# Mutating a minibinder against a C-methyltransferase domain-containing protein

The target is a C-methyltransferase domain-containing protein from the Cyanobacteriota/Melainabacteria group.

Target sequence: MIKGIKMQYFEEFLKKINFEKQLKKMAKVYKNKKILIYGAGSFYEVLHSNYDLSCLNIIGISDKNKTAGNVQTLYGYPAIKPGDIKKINPDVILVGLPDPIYLIEALKIDYSGIKIAPLVNKDRIEFLREILKI

Starting binder: SRRRREVLALYREALRALGDRAEARRILERMMDAARLTPEERRIIRETFDEVYRTARTLGEIAEFFRRLLLFLLYVVLTDEALSDDN

All structures and binding effects here are model predictions, not experimental findings.

## L71E

The binder's Leu71 rested against the target's Ile131. Variant L71E behaved in the model like the starting design, which remained the current lead. Glu71 still reached Ile131, suggesting that glutamate's carbon stem could stand in for leucine.

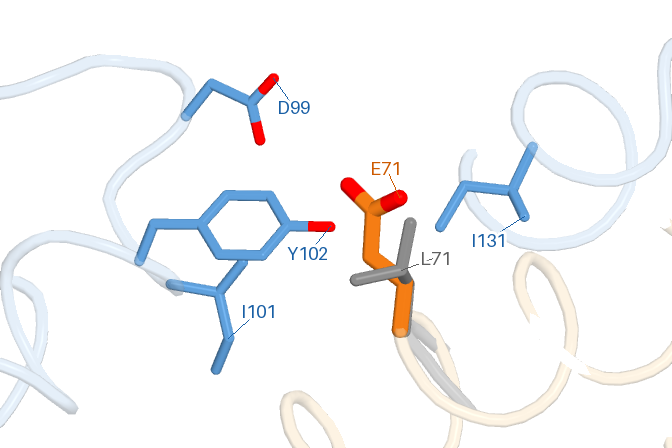
L71E near target Asp99, Ile101, Tyr102 and Ile131, with the old side chain gray, the new one orange and target residues blue. Dashes in these pictures mark polar contacts in a single prediction; the text goes by what most predictions agree on, which may be fewer bonds.

## L78A/T79V

Binder Leu78 touched target Ile104, and binder Thr79 touched target Asn121. L78A/T79V made predicted binding stronger, and this mutant became the current lead.

Ala78 only grazed the target, while Val79 added target Pro118. Binder Arg67 gained a hydrogen bond to target Tyr102, and binder Leu74 met target Glu105. Less bulk at 78 and a nonpolar 79 may have seated the helix better, though neither was tested alone.

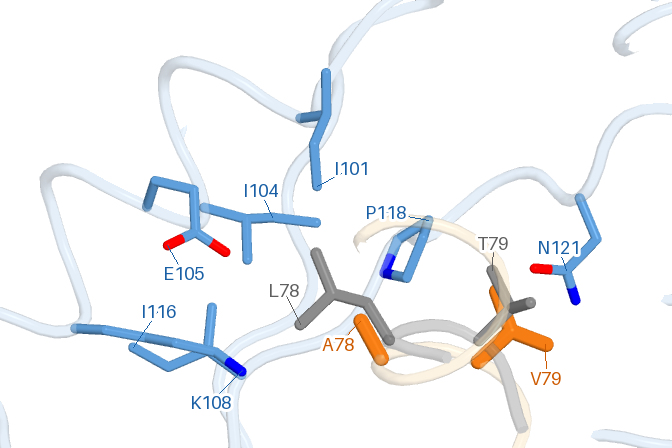
L78A/T79V near target Ile104, Pro118 and Asn121.

## T48H/Y75H/A82G

Binder Thr48 touched target Leu132, and binder Ala82 skimmed the surface. Binder Tyr75 lay against target Pro118 and Phe127 and hydrogen-bonded to the Lys122 backbone. Predicted affinity after T48H/Y75H/A82G stood below that of the current lead.

His48 added target Ile134 and Gly82 made a backbone hydrogen bond to target Tyr30, but His75 kept only Phe127. Losing tyrosine's reach was a plausible cost.

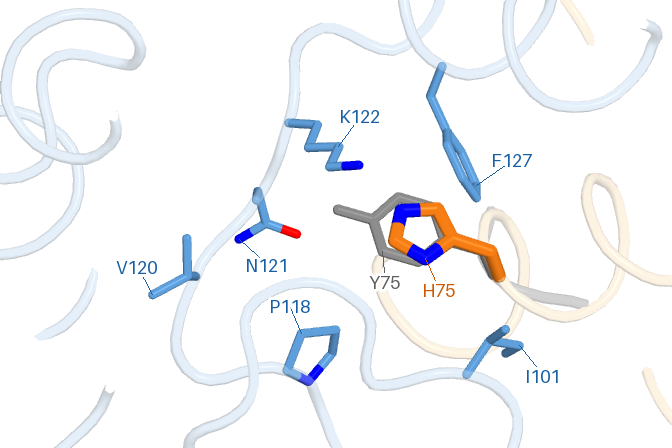
Y75H near target Pro118, Lys122 and Phe127.

## L71I/V79Y

Binder Leu71 now touched target Tyr102 and Ile131, while binder Val79 met target Pro118 and Asn121. With L71I/V79Y, the binder was predicted to bind less readily.

Ile71 lost Tyr102. Tyr79 gained no partners, and binder Tyr75 lost Pro118, perhaps crowded by the new ring.

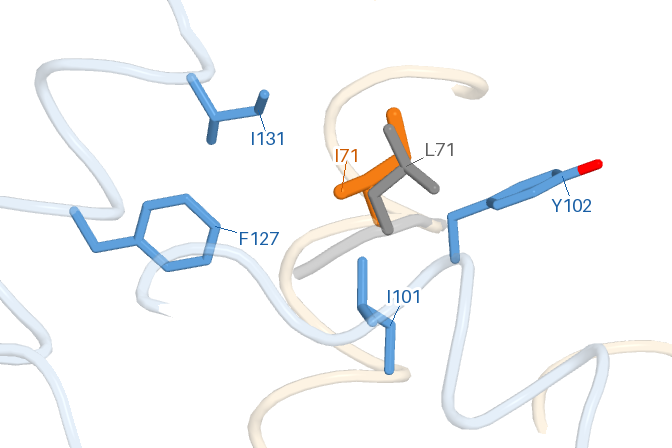
L71I near target Tyr102 and Ile131.

## T48M/R68E/A82Q

Binder Arg68 touched target Ile131 and Lys133 and hydrogen-bonded to the Ile131 backbone. Binder Thr48 met target Leu132, and binder Ala82 made only glancing contact. Once T48M/R68E/A82Q was introduced, the design became a weaker predicted binder.

Glu68 formed a salt bridge with Lys133, Met48 added target Ile134, and Gln82 hydrogen-bonded to target Tyr30, Pro118 and Asn121. Those gains may not have repaid the loss of arginine's hold on Ile131.

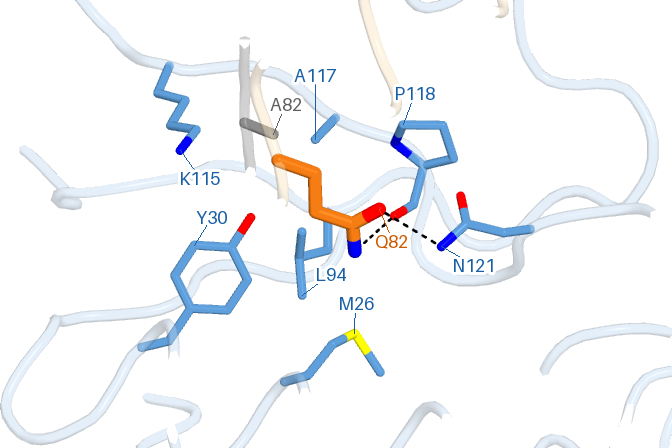
A82Q near target Tyr30, Ala117, Pro118 and Asn121.

## R43Y/R68P/V79D

Binder Arg43 sat near the similarly charged target Arg129. Binder Arg68 held target Ile131, and binder Val79 met target Pro118 and Asn121. Variant R43Y/R68P/V79D behaved as a compromised binder in the model.

Tyr43 found no lasting partner, Pro68 lost the backbone hydrogen bond, and Asp79 hydrogen-bonded to Asn121 but left Pro118. Proline may also have strained the helix.

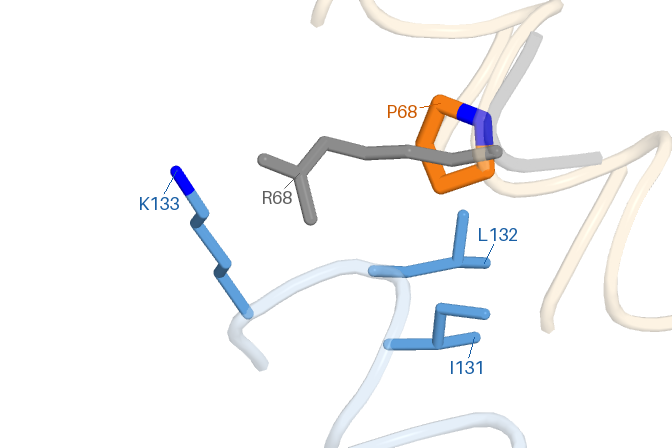
R68P near target Ile131, Leu132 and Lys133.

## R68K/E81R/L83Y

Besides Arg68's hold on target Ile131, the binder's Glu81 brushed target Lys115 and its Leu83 touched target Val29. R68K/E81R/L83Y made predicted binding weaker.

Arg81 remained peripheral, and Tyr83 added target Lys25 and Asn121. Lys68 kept the charge but not the backbone hydrogen bond, hinting that arginine's guanidinium group mattered. Binder Arg67 also lost its bond to target Tyr102.

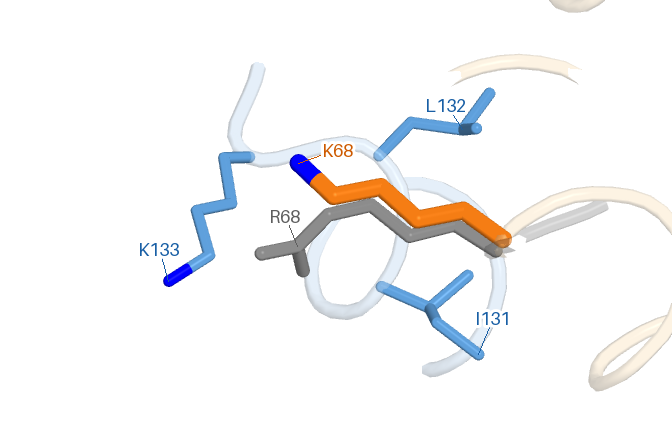
R68K near target Ile131, Leu132 and Lys133.

## Y75V

Binder Tyr75 linked target Pro118, Phe127 and the Lys122 backbone. Predicted affinity after Y75V stood far below that of the current lead.

Val75 retained only Phe127, the binder shifted, and its Arg4 lost a salt bridge to target Glu105. This single mutation suggested that tyrosine anchored the pose, with a reach and hydroxyl that valine lacks.

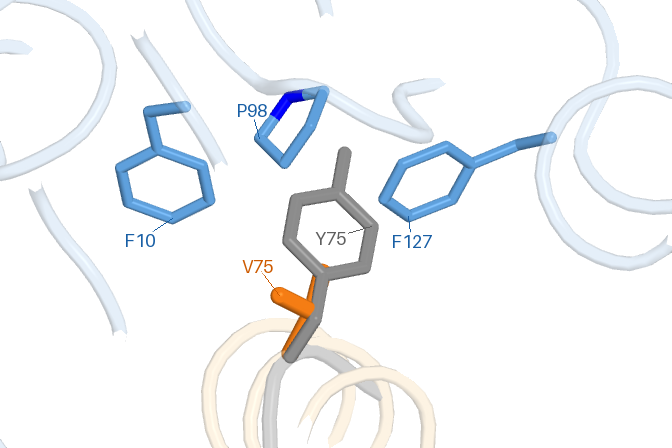
Y75V near target Phe10, Pro98 and Phe127, with the old binder laid onto the new pose.

## L37K

Leu37, in a binder loop, just brushed target Arg124. Carrying L37K, the binder was predicted to bind more readily and became the current lead.

Lys37 put a positive charge near Arg124, and binder Glu41 lost its salt bridge to that residue, so local contacts did not explain the gain. It may have come from new hydrogen bonds elsewhere, from binder Tyr75 and Arg68 to the backbones of target Val120 and Lys133, respectively.

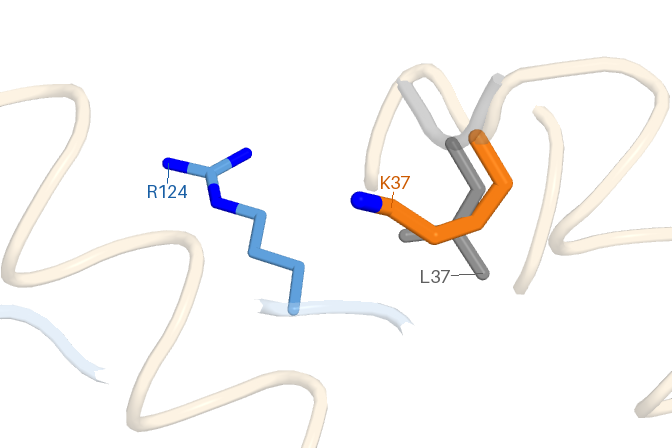
L37K near target Arg124.

## L8E/T58S/L73Q

Binder Leu8, Thr58 and Leu73 had no persistent target partners. Once L8E/T58S/L73Q was introduced, the design became a far weaker predicted binder.

Glu8 lay near target Glu105, inviting repulsion, while Ser58 and Gln73 stayed off the interface. Replacing two helical leucines with polar residues may also have loosened the binder's own fold.

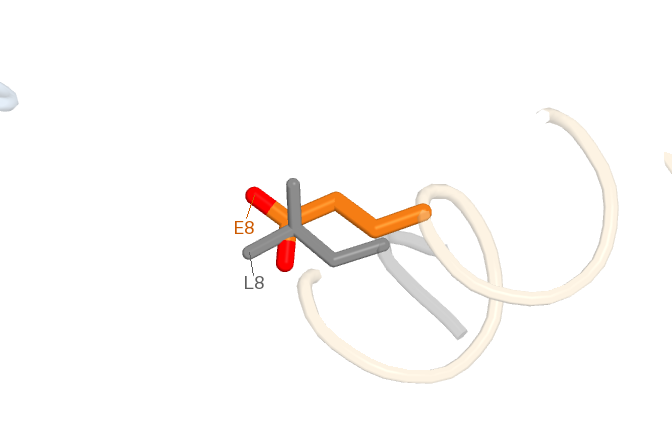
L8E, with no target residue close enough to be drawn.

## L71E/F72Y/V76R

Binder Leu71 touched target Tyr102 and Ile131, binder Phe72 met target Phe127 and Leu128, and binder Val76 met target Arg124. Variant L71E/F72Y/V76R behaved as an improved binder in the model and became the current lead.

Glu71 hydrogen-bonded to Tyr102 and added target Ile101. Tyr72 kept its ring contacts, added Ile131 and hydrogen-bonded to the Arg124 backbone. Arg76 bonded to target Asn121 and the Lys122 backbone despite the nearby charge of Arg124. Adding hydrogen bonds while preserving packing probably helped, but no one mutation could be credited, and L71E alone had been neutral in the starting design.

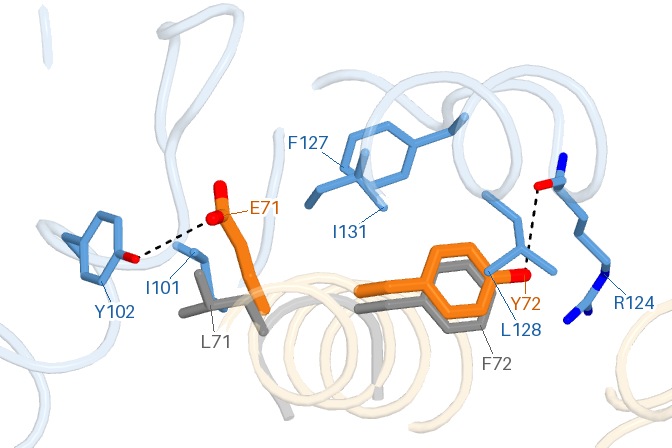
F72Y and L71E near target Tyr102, Arg124, Phe127 and Ile131.

## R4H/I44V/L83Q

Binder Arg4 formed a salt bridge with target Glu105. Binder Ile44 lay against target Ile125, Leu128 and Arg129, and binder Leu83 against target Val29. R4H/I44V/L83Q made predicted binding far weaker.

The pose moved: His4 lost the salt bridge, Val44 lost Ile125, and Gln83 instead met target Leu97, Pro98 and Asp99. Weakening several separate footholds may have let the binder slide.

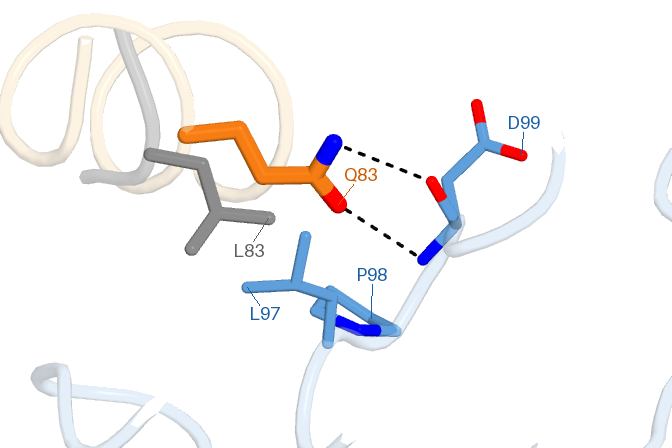
L83Q near target Leu97, Pro98 and Asp99, with the old binder laid onto the new pose.

## Y72T

Binder Tyr72 sat against target Phe127, Leu128 and Ile131 and bonded to the Arg124 backbone. Predicted affinity after Y72T stood far below that of the current lead.

The model could not place this mutant reliably. Threonine was probably too short to cover the hydrophobic patch.

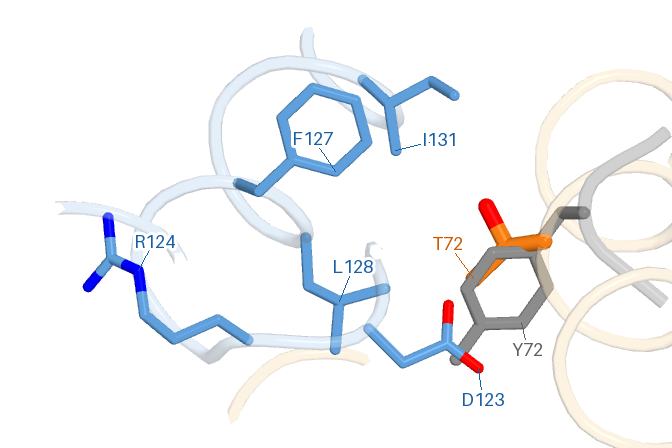
Y72T near target Arg124, Phe127, Leu128 and Ile131.

## E81Q/L83A

Binder Glu81 skimmed target Lys115, and binder Leu83 touched target Val29. With E81Q/L83A, the binder was predicted to bind far less readily.

Neither new residue kept a partner, and binder Arg67 and Glu71 each lost contact they had made with target Tyr102. Leu83 may have pinned down this end of the binder, though its effect was not isolated.

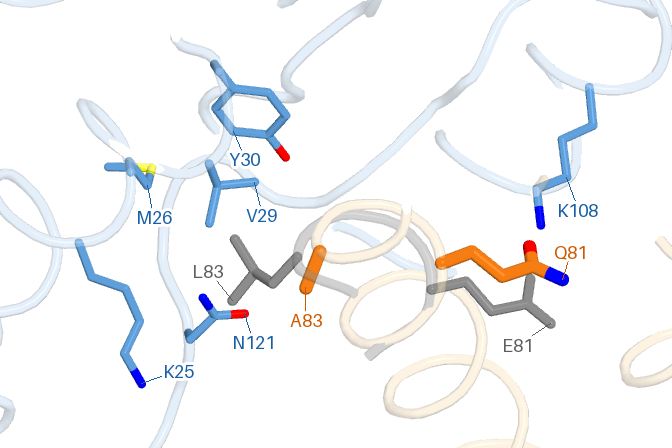
L83A and E81Q near target Lys25, Val29 and Tyr30.

## K37R

Binder Lys37 lay near the positive charge of target Arg124. Once K37R was introduced, predicted binding was about the same, and the current lead was kept.

Arg37 only grazed Arg124, which gained contact with binder Glu41 but lost its salt bridge to binder Asp80. The loop apparently accepted either basic residue.

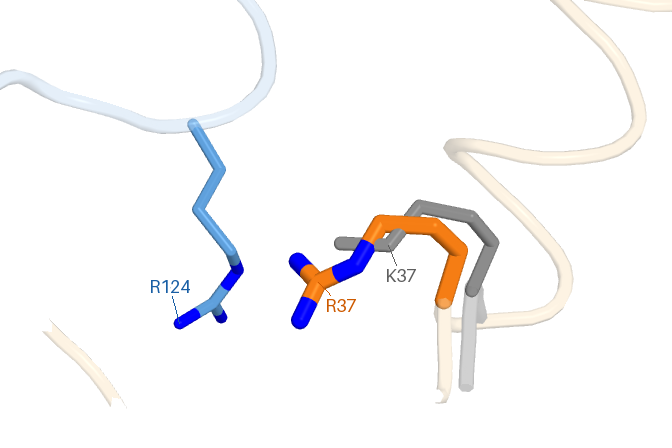
K37R near target Arg124.

## Y75F/A78S/D85G

Binder Tyr75 touched target Pro100, Pro118, Lys122 and Phe127 and hydrogen-bonded to the Val120 and Lys122 backbones. Binder Ala78 made slight contact, and binder Asp85 none that lasted. Variant Y75F/A78S/D85G behaved as a severely compromised binder in the model.

No trustworthy binding arrangement emerged. The missing tyrosine hydroxyl was a likely cause, although the other mutations could have contributed.

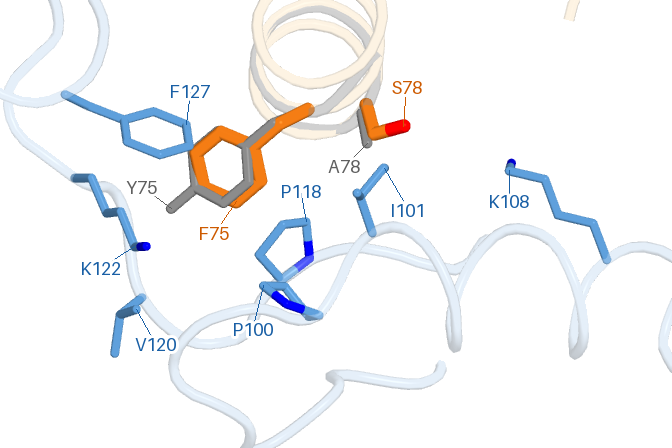
Y75F and A78S near target Pro118, Val120, Lys122 and Phe127, with the mutant laid onto the earlier design's pose.

## Y72W

Binder Tyr72 joined target Phe127, Leu128 and Ile131 to the Arg124 backbone. Y72W made predicted binding far weaker.

Again, the binder's placement was uncertain. Since phenylalanine and tyrosine had both fitted and threonine had not, the site seemed to suit a single aromatic ring, with tryptophan probably too bulky.

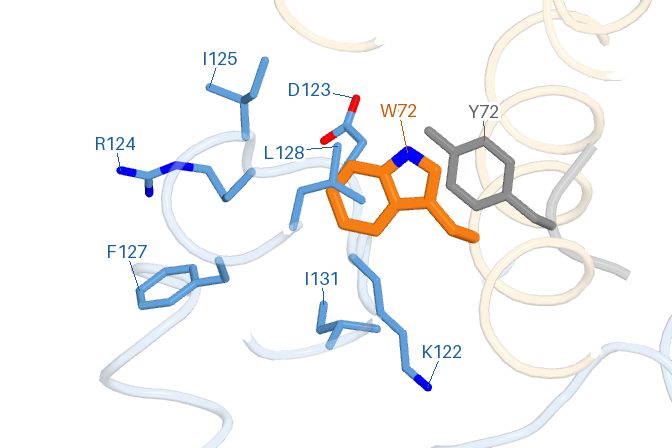
Y72W near target Arg124, Phe127, Leu128 and Ile131.

## The final design

The best design carried L37K/L71E/F72Y/V76R/L78A/T79V. It was predicted to bind far better than the starting binder, with a confidently modelled interface.

Final sequence: SRRRREVLALYREALRALGDRAEARRILERMMDAARKTPEERRIIRETFDEVYRTARTLGEIAEFFRRLLEYLLYRVAVDEALSDDN

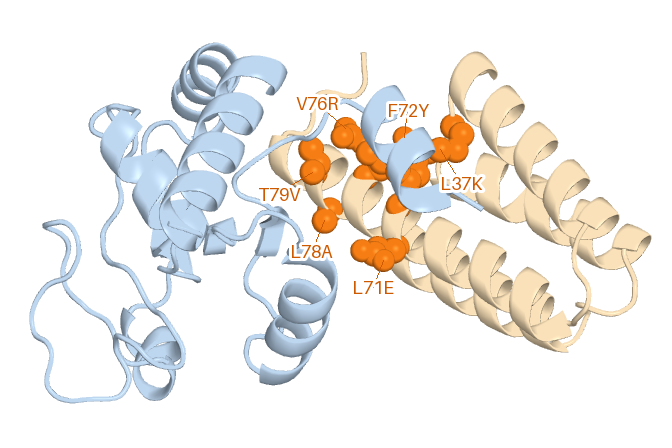
The final complex, with the target pale blue, the binder pale orange and side chains that differ from the start as orange spheres.

## What this target wants from a binder

The predictions favored a helix that covered the target's Phe127, Leu128 and Ile131 while hydrogen-bonding to its backbone between Val120 and Arg124. The clearest preferences were tyrosine at binder position 75 and a single aromatic ring at 72, tyrosine in the best design.

With evidence mostly from combined mutations, they also favored binder Arg68 for the target's Ile131 backbone, Glu71 for its Tyr102, Arg76 for its Asn121 and Lys122, and compact Ala78 and Val79 near its Pro118. At the margins, the best design kept binder Arg4 against target Glu105, Ile44 against target Ile125 and Leu83 against target Val29. Lysine or arginine suited binder position 37.

The predictions argued against shrinking 72 or 75 and against tryptophan at 72. More tentatively, they disfavored removing the hydroxyl at 75, replacing Arg68 or Leu83, and making binder Leu8 and Leu73 polar. New contacts did not reliably improve predicted binding when existing ones were given up.